Recognition of Bacillus YgaB by an antibody Fv

A lysine stood amid the helical binding site of YgaB, a Bacillus protein, flanked by acidic and hydrophobic side chains. All structures and binding outcomes described here were computed, and none was measured.

Target sequence: MPEFENLVQGQMEIMDKLLYLQAEIERCQKIEKELAALEKKAQLLSIREDISQKRKDLAQIQDLFQKQTEQVIQAYQRIEA

Starting antibody Fv: VH: QVQLQESGPGLVKPSETLSLTCTVSGFSYRYSEDHWVRQAPGKGLEWLGVIKLRRRIHYNTPFTSRLTISVDTSKNQFSLKLSSVTAADTAVYYCARSPIYEFGHWGQGTLVTVSS VL: EIVLTQSPDFQSVTPKEKVTITCRASQSYVLPVHWYQQKPDQSPKLLIKHTDELESGIPSRFSGSGSGTDFTLTINSLEAEDAATYYCQQSSGSYTTFGQGTKLEIK

Predicted complex (target, then binder):
Amino acid sequence: MPEFENLVQGQMEIMDKLLYLQAEIERCQKIEKELAALEKKAQLLSIREDISQKRKDLAQIQDLFQKQTEQVIQAYQRIEA
Amino acid sequence: QVQLQESGPGLVKPSETLSLTCTVSGFSYRYSEDHWVRQAPGKGLEWLGVIKLRRRIHYNTPFTSRLTISVDTSKNQFSLKLSSVTAADTAVYYCARSPIYEFGHWGQGTLVTVSS
Amino acid sequence: EIVLTQSPDFQSVTPKEKVTITCRASQSYVLPVHWYQQKPDQSPKLLIKHTDELESGIPSRFSGSGSGTDFTLTINSLEAEDAATYYCQQSSGSYTTFGQGTKLEIK
């Protein structure tokens, strides 16, 4: 019981990280559009680098989310058995 | 490039409050969670707490009654206050930053000695 | 709370040999484990993230593996500069725990 509850809490936390990072990417993309419209080259390069890194982090979080989902399902199946 | 630096008094008297600040420098749009970790002389690493996304704060269980972590976003700082200290709280205190779960960035650490 | 227990606590090893450090979690279904190197008077340094991903700038003689409750850090062909204390770490839910550390000395 405590093991399963800990896994579920962990899944909720990684979901929160995933959703937060998606929102941050959207925010950065809005900043990117403004910087492009204002022709701010140095700042534009900086924000694009940050967007690229956030996308890499998102891919890692998505992979961890999938792996943790499998662990939660396995733990739940043990309780149902 | 993100950098963290701890600051605060290196000597604290027993029963008083230990107070430290971590200053984050280097601009980054990378999301992160910020942690405090300490290490008593000759001992291992001990996690104290975290400022999670949306500024939710969690403490390691033994410290929930004595530890306060706070953030000042206008100064790019986060802080630790540990009340009612004893000699057992003598340690090097680190701040660290985690983008996912791994601690990729650490401050240099600051030694805090609890002594009369 | 998930307790991480490392083995051994201490090891004296000859250069060029292979070293294996283990980290055992007290509960099943532990999230990925991360590994750190710490030299005297220095901050910990991330070596391996997410169980088996080498951090940028870390020599390829370091590797990680494991699943479930058992995780390992391997150093192939030990170098003199690898004398340090090594820690494993996990985060589960809102909590982070570290192993007690493994000190390596070079003969």
């Amino acid at each position: 019981m405590p093991e399963f509850e800990n896994l579920v809490q962990g899944q909720m936390e990684i979901m929160d990280k995933l959703l937060y990072l998606q929102a941050e990417i959207e925010r950065c993309q809005k900043i990117e559009k403004e910087l492009a419209a204002l022709e701010k080259k140095a700042q534009l390069l900086s924000i694009r680098e940050d967007i690229s890194q956030k996308r890499k982090d998102l891919a890692q979080i998505q992979d961890l989310f999938q792996k943790q989902t499998e662990q939660v399902i396995q733990a739940y199946q043990r309780i149902e058995a | 490039q993100v950098q963290l630096q701890e600051s605060g008094p290196g000597l604290v008297k027993p029963s008083e409050t230990l107070s430290l600040t971590c200053t984050v420098s280097g601009f980054s749009y990378r999301y992160s969670e910020d942690h405090w970790v300490r290490q008593a002389p000759g001992k291992g690493l001990e996690w104290l707490g975290v400022i999670k996304l949306r500024r939710r704060i969690h403490y390691n269980t033994p410290f929930t009654s004595r530890l306060t972590i706070s953030v000042d976003t206008s100064k790019n700082q986060f802080s630790l206050k540990l009340s009612s200290v004893t000699a057992a709280d003598t340690a090097v205190y680190y701040c660290a930053r985690s983008p996912i779960y791994e601690f990729g960035h650490w401050g240099q650490g600051t030694l805090v000695t609890v002594s009369s | 709370e998930i307790v991480l227990t490392q083995s051994p606590d201490f090891q004296s090893v000859t250069p060029k040999e292979k070293v294996t450090i283990t980290c055992r979690a007290s509960q099943s279904y532990v999230l990925p484990v991360h590994w750190y190197q710490q030299k005297p008077d220095q901050s910990p340094k991330l070596l391996i993230k997410h169980t088996d991903e080498l951090e940028s700038g870390i020599p390829s003689r370091f590797s990680g593996s494991g699943s479930g409750t058992d995780f390992t850090l391997t150093i192939n062909s030990l170098e003199a500069e690898d004398a340090a204390t090594y820690y494993c770490q996990q985060s589960s839910g809102s909590y982070t725990t570290f192993g007690q550390g493994t000190k390596l000395e070079i003969k």

Numbering is sequential along each chain, and residues without a heavy-chain or light-chain label belong to the target. Each round mutated the reference, the best design so far.

Round 1. Threonine in place of heavy-chain Tyr29, which rested against Lys54, accompanied serine in place of light-chain Gly93, which grazed Gly10 and Glu13. The predicted verdict was an impaired binder. No reliable pose emerged to show which mutation was responsible.

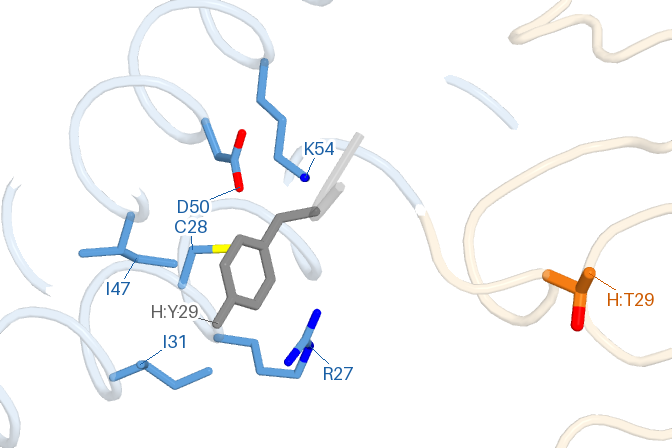
Threonine (orange) in place of heavy-chain Tyr29 (gray), overlaid on the reference pose near target Asp50 and Lys54 (blue). Here and below, any dashes link polar atoms that lie close in one sampled model; a bond that most other predictions lack is treated as absent in the text.

Round 2. Leucine replaced heavy-chain Ile100, which touched Gln60 and Ile61, and valine replaced light-chain Tyr29, which touched Glu3, Leu7 and Gln71. The modelled grip was looser than before. The pose was uncertain, but valine may have been too small to cover the ring's patch.

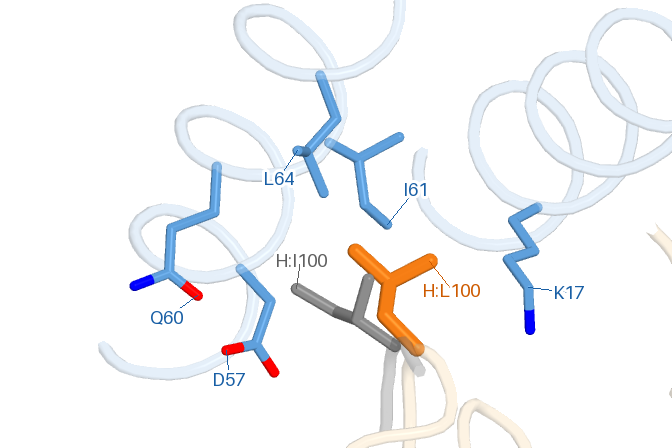
Leucine in place of heavy-chain Ile100, overlaid near target Gln60 and Ile61.

Round 3. The binder was modified through lysines in place of light-chain Leu31, which contacted Gln68, and light-chain Gly93, beside Gly10 and Glu13. Its predicted affinity fell. Without a dependable structure, a poor fit for the long, charged side chains remained conjecture.

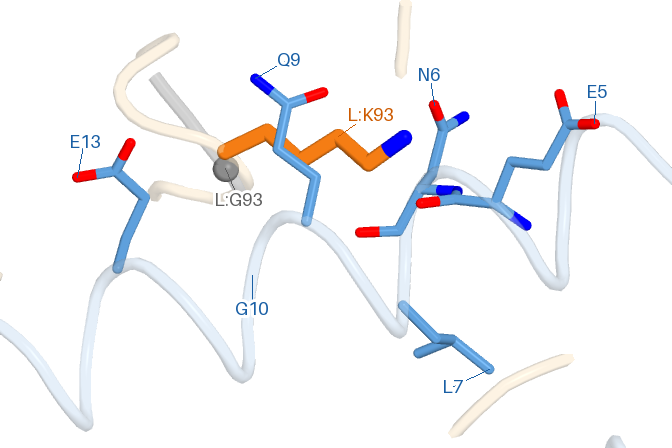
Lysine in place of light-chain Gly93, overlaid near target Gly10 and Glu13.

Round 4. Glycine in place of heavy-chain Arg30 came with lysine in place of light-chain Ser28; neither original residue touched the target consistently. The direction of computed binding was downward. The variant could not be placed reliably, and contacts offered no explanation.

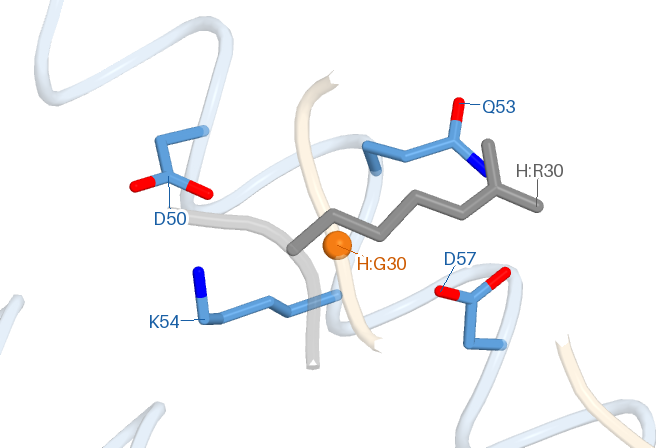
Glycine in place of heavy-chain Arg30, with target Gln53 and Lys54.

Round 5. Arginine replaced heavy-chain Tyr31, which lay against Tyr20, Leu21 and Asp57, and alanine replaced light-chain Ser28, which lacked a steady partner. With these in place, the binder was predicted to underperform the reference. Its pose was unresolved, though a charge may have suited that partly hydrophobic patch poorly.

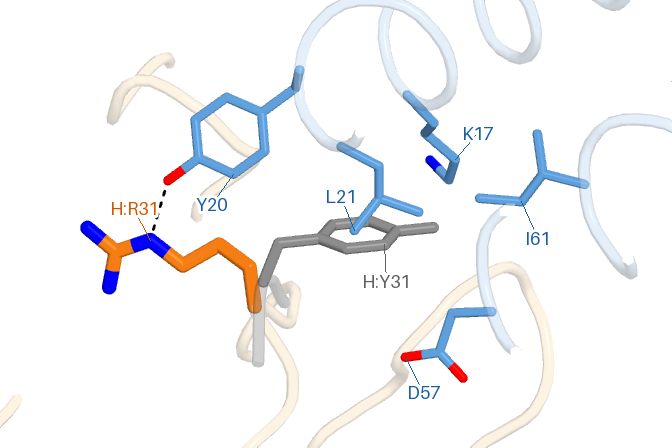
Arginine in place of heavy-chain Tyr31, with target Tyr20, Leu21 and Asp57.

Round 6. Tyrosine in place of heavy-chain Arg54, salt-bridged to Asp16, joined asparagine in place of light-chain Pro32, which touched Leu64. If the binder took on both, its engagement was expected to be impaired. No trustworthy pose distinguished the cost of lost charge from that of lost nonpolar surface.

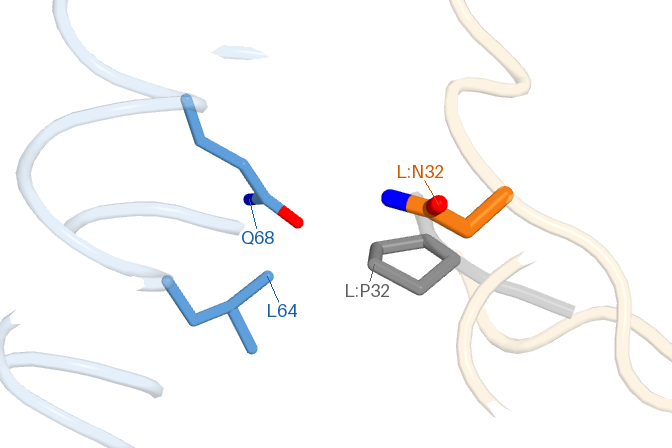
Asparagine in place of light-chain Pro32, with target Leu64 and Gln68.

Round 7. Histidine replaced heavy-chain Arg54, the partner of Asp16, and methionine replaced heavy-chain Tyr101, which covered Ile14 and Leu64. The computed verdict was a weaker binder, so the starting design remained the reference. The geometry was uncertain; either the charge or the aromatic ring may have been missed.

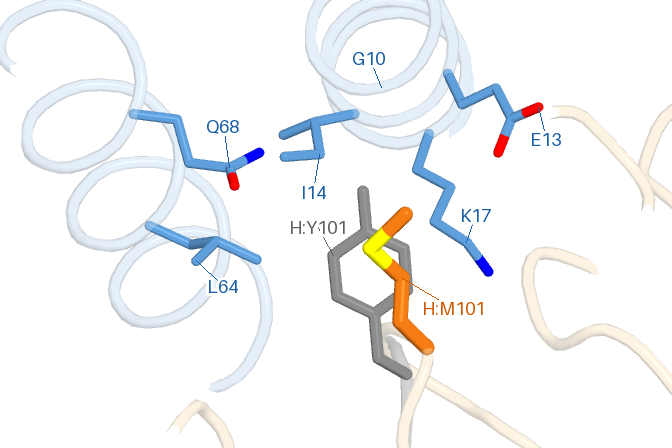
Methionine in place of heavy-chain Tyr101, with target Ile14 and Leu64.

Round 8. The sole mutation was aspartate in place of heavy-chain Glu33, which formed a salt bridge with Lys17. The predicted grip was far tighter than before, and this variant became the reference. The bridge persisted, while heavy-chain Tyr29 gained a hydrogen bond to Asp50 and heavy-chain Tyr101 reached Gln68. An acid shorter by one methylene probably let the surrounding loops settle closer.

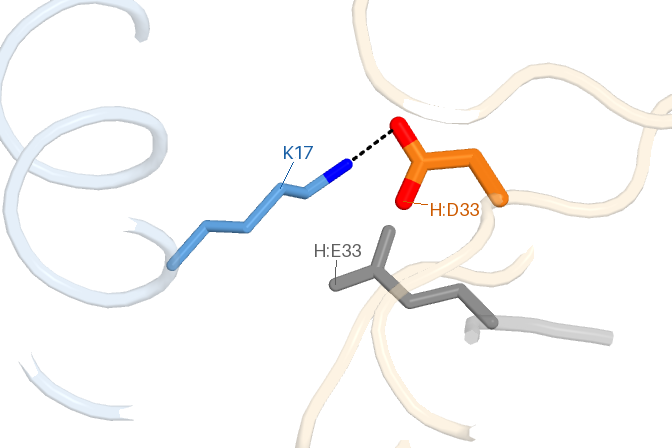
Aspartate in place of heavy-chain Glu33, with target Lys17.

Round 9. The changes were tyrosine in place of heavy-chain His58, hydrogen-bonded to Glu13, and aspartate in place of light-chain Val30, which brushed Gln71. Through these mutations predicted affinity rose, and both were carried forward. The tyrosine kept the bond and lay against Gln9 and Glu13, while the aspartate made a backbone hydrogen bond with Lys67. Light-chain Tyr29 gained a bond to Arg78, although heavy-chain Lys52 lost its bridge to Glu13. Either mutation's added contacts could have supplied the benefit.

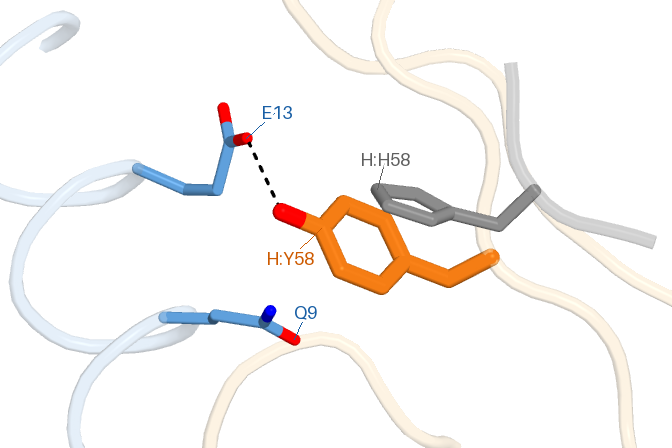
Tyrosine in place of heavy-chain His58, with target Gln9 and Glu13.

Round 10. Lysines stood in place of heavy-chain Arg30 and heavy-chain Arg54, which by then touched Tyr20 and Asp16 respectively. Predicted binding moved downward. Both contacts survived, the latter with a salt bridge, but heavy-chain Tyr29 left Gln53, heavy-chain Tyr31 left Lys54 and light-chain Tyr29 released Arg78. Preserving charge apparently did not preserve the wider fit.

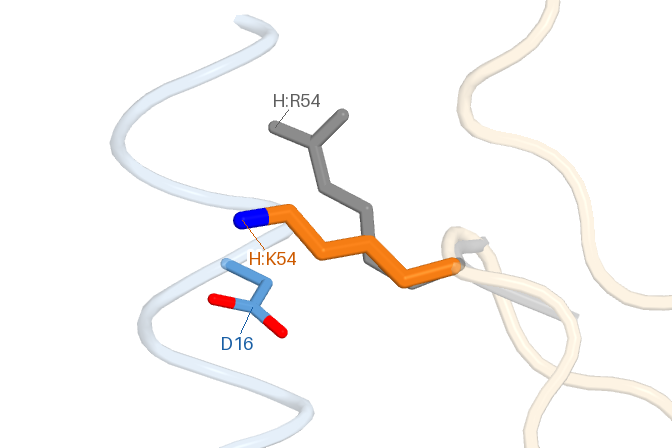
Lysine in place of heavy-chain Arg54, with target Asp16.

Round 11. Histidine returned in place of heavy-chain Tyr58, which contacted Gln9 and Glu13, alongside lysine in place of light-chain His50, which touched Gln60. With both installed, the binder underperformed the reference in the prediction. Each position kept its partners and Glu13 regained polar contacts, while light-chain Tyr29 lost its bond to Arg78. These mixed changes gave no clear explanation.

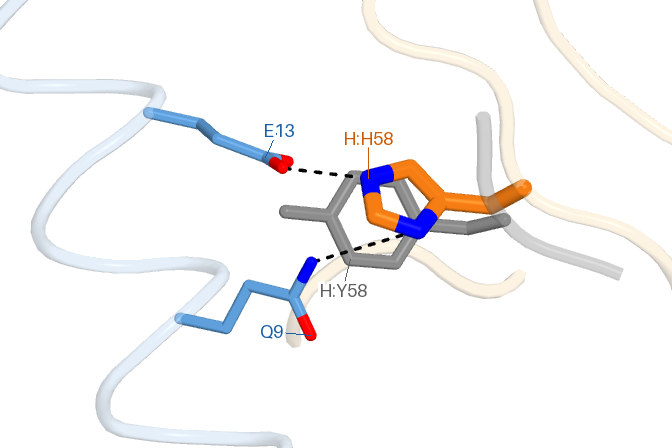
Histidine in place of heavy-chain Tyr58, with target Gln9 and Glu13.

Round 12. Phenylalanine replaced heavy-chain Tyr31, which touched Tyr20, Leu21 and Lys54 and hydrogen-bonded to Asp57. Threonine replaced light-chain Tyr29, which engaged Gln71, Gln74 and Arg78. If the binder adopted both, its engagement was expected to be greatly impaired. Phenylalanine lost Asp57 and Lys54, threonine retained only Gln71, and heavy-chain Tyr29 also shed contacts. Both the missing hydroxyl and the missing ring plausibly contributed.

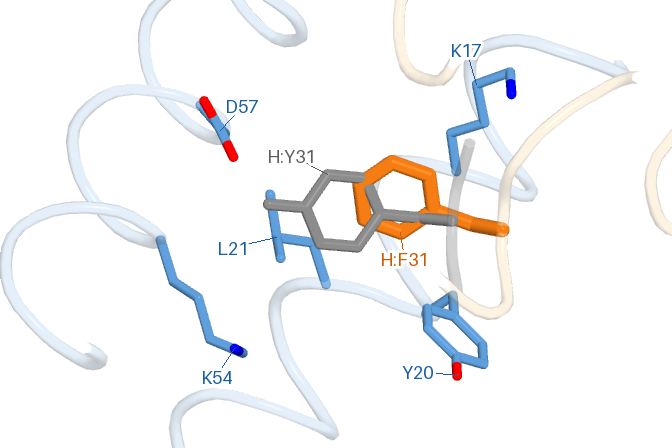
Phenylalanine in place of heavy-chain Tyr31, with target Tyr20, Lys54 and Asp57.

Round 13. Leucine in place of heavy-chain Ile100, then against Asp57, Gln60 and Ile61, was again paired with valine in place of light-chain Tyr29, the partner of Gln71, Gln74 and Arg78. The predicted verdict was a severely impaired binder. No credible pose separated the two effects.

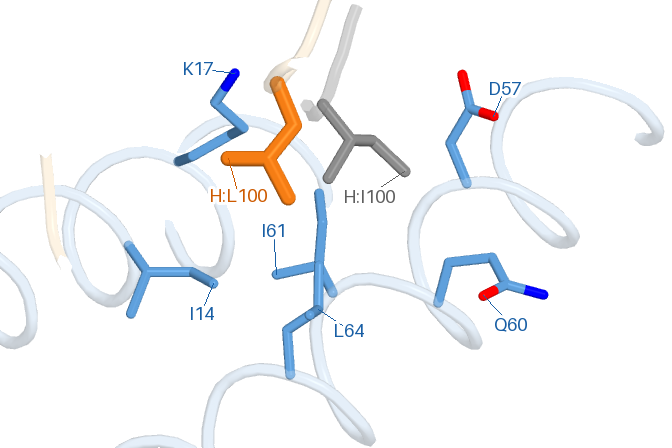
Leucine in place of heavy-chain Ile100, overlaid near target Asp57, Gln60 and Ile61.

Round 14. Glutamate was tested alone in place of heavy-chain Arg30, which leaned on Tyr20. The modelled grip was far looser than before. Glutamate found no steady partner, the binder shifted, and neighbouring heavy-chain tyrosines lost contacts with Gln53 and Lys54. Lost packing and repulsion from Asp57 were plausible causes.

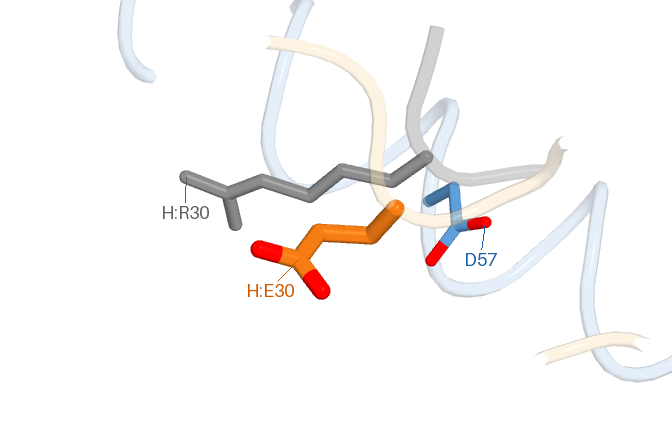
Glutamate in place of heavy-chain Arg30, with target Asp57 and the reference laid onto the new pose.

Round 15. Phenylalanine in place of heavy-chain Pro99, whose backbone hydrogen-bonded to Lys17, accompanied leucine in place of heavy-chain Ile100, which touched Asp57, Gln60 and Ile61. Through this pair predicted affinity rose, and both were kept. Phenylalanine preserved the backbone bond and covered the isoleucine's former partners, while leucine contacted Lys17, Gln60, Ile61 and Leu64. Together they probably filled this surface more completely. Leucine's acceptance here cast suspicion on the light-chain valine in rounds 2 and 13, although leucine may have needed its new neighbour.

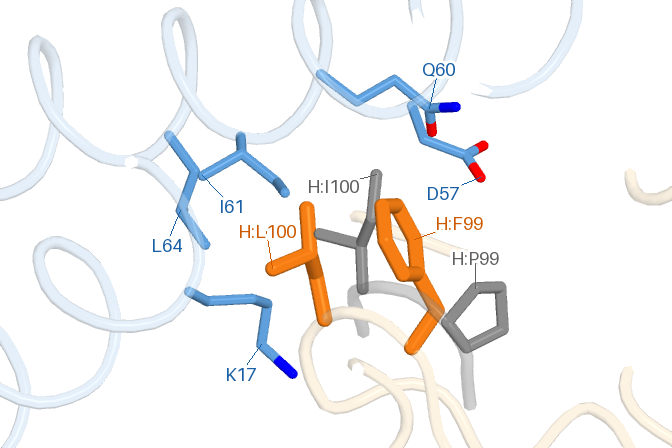
Phenylalanine and leucine in place of heavy-chain Pro99 and heavy-chain Ile100, with target Lys17, Ile61 and Leu64.

The round 15 design was the best overall, predicted to bind far better than the start. It carried aspartate, tyrosine, phenylalanine and leucine at heavy-chain positions 33, 58, 99 and 100, plus light-chain Asp30.

Final sequence: VH: QVQLQESGPGLVKPSETLSLTCTVSGFSYRYSDDHWVRQAPGKGLEWLGVIKLRRRIYYNTPFTSRLTISVDTSKNQFSLKLSSVTAADTAVYYCARSFLYEFGHWGQGTLVTVSS VL: EIVLTQSPDFQSVTPKEKVTITCRASQSYDLPVHWYQQKPDQSPKLLIKHTDELESGIPSRFSGSGSGTDFTLTINSLEAEDAATYYCQQSSGSYTTFGQGTKLEIK

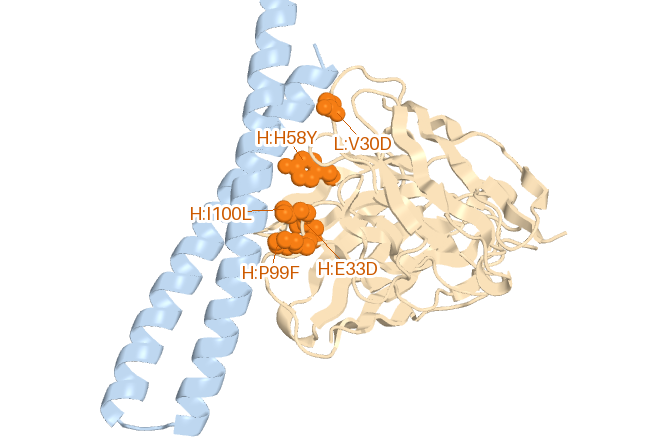
The final complex, with the target pale blue, the binder pale orange and side chains differing from the start as orange spheres.

The predictions favored a short acid at heavy-chain position 33, facing Lys17, the only gain traced to a single mutation. In the preferred interface, heavy-chain arginines 54 and 56 met the acidic patch of Glu13 and Asp16, beside heavy-chain Tyr58. Bulky hydrophobic or aromatic residues at heavy-chain positions 99 to 101 covered Ile14, Ile61 and Leu64. Tyrosine was favored at heavy-chain positions 29 and 31 and light-chain position 29, though only on evidence from paired mutations. The predictions argued against shrinking those tyrosines, against treating lysine as equivalent to arginine, and most directly against an acid in place of heavy-chain Arg30.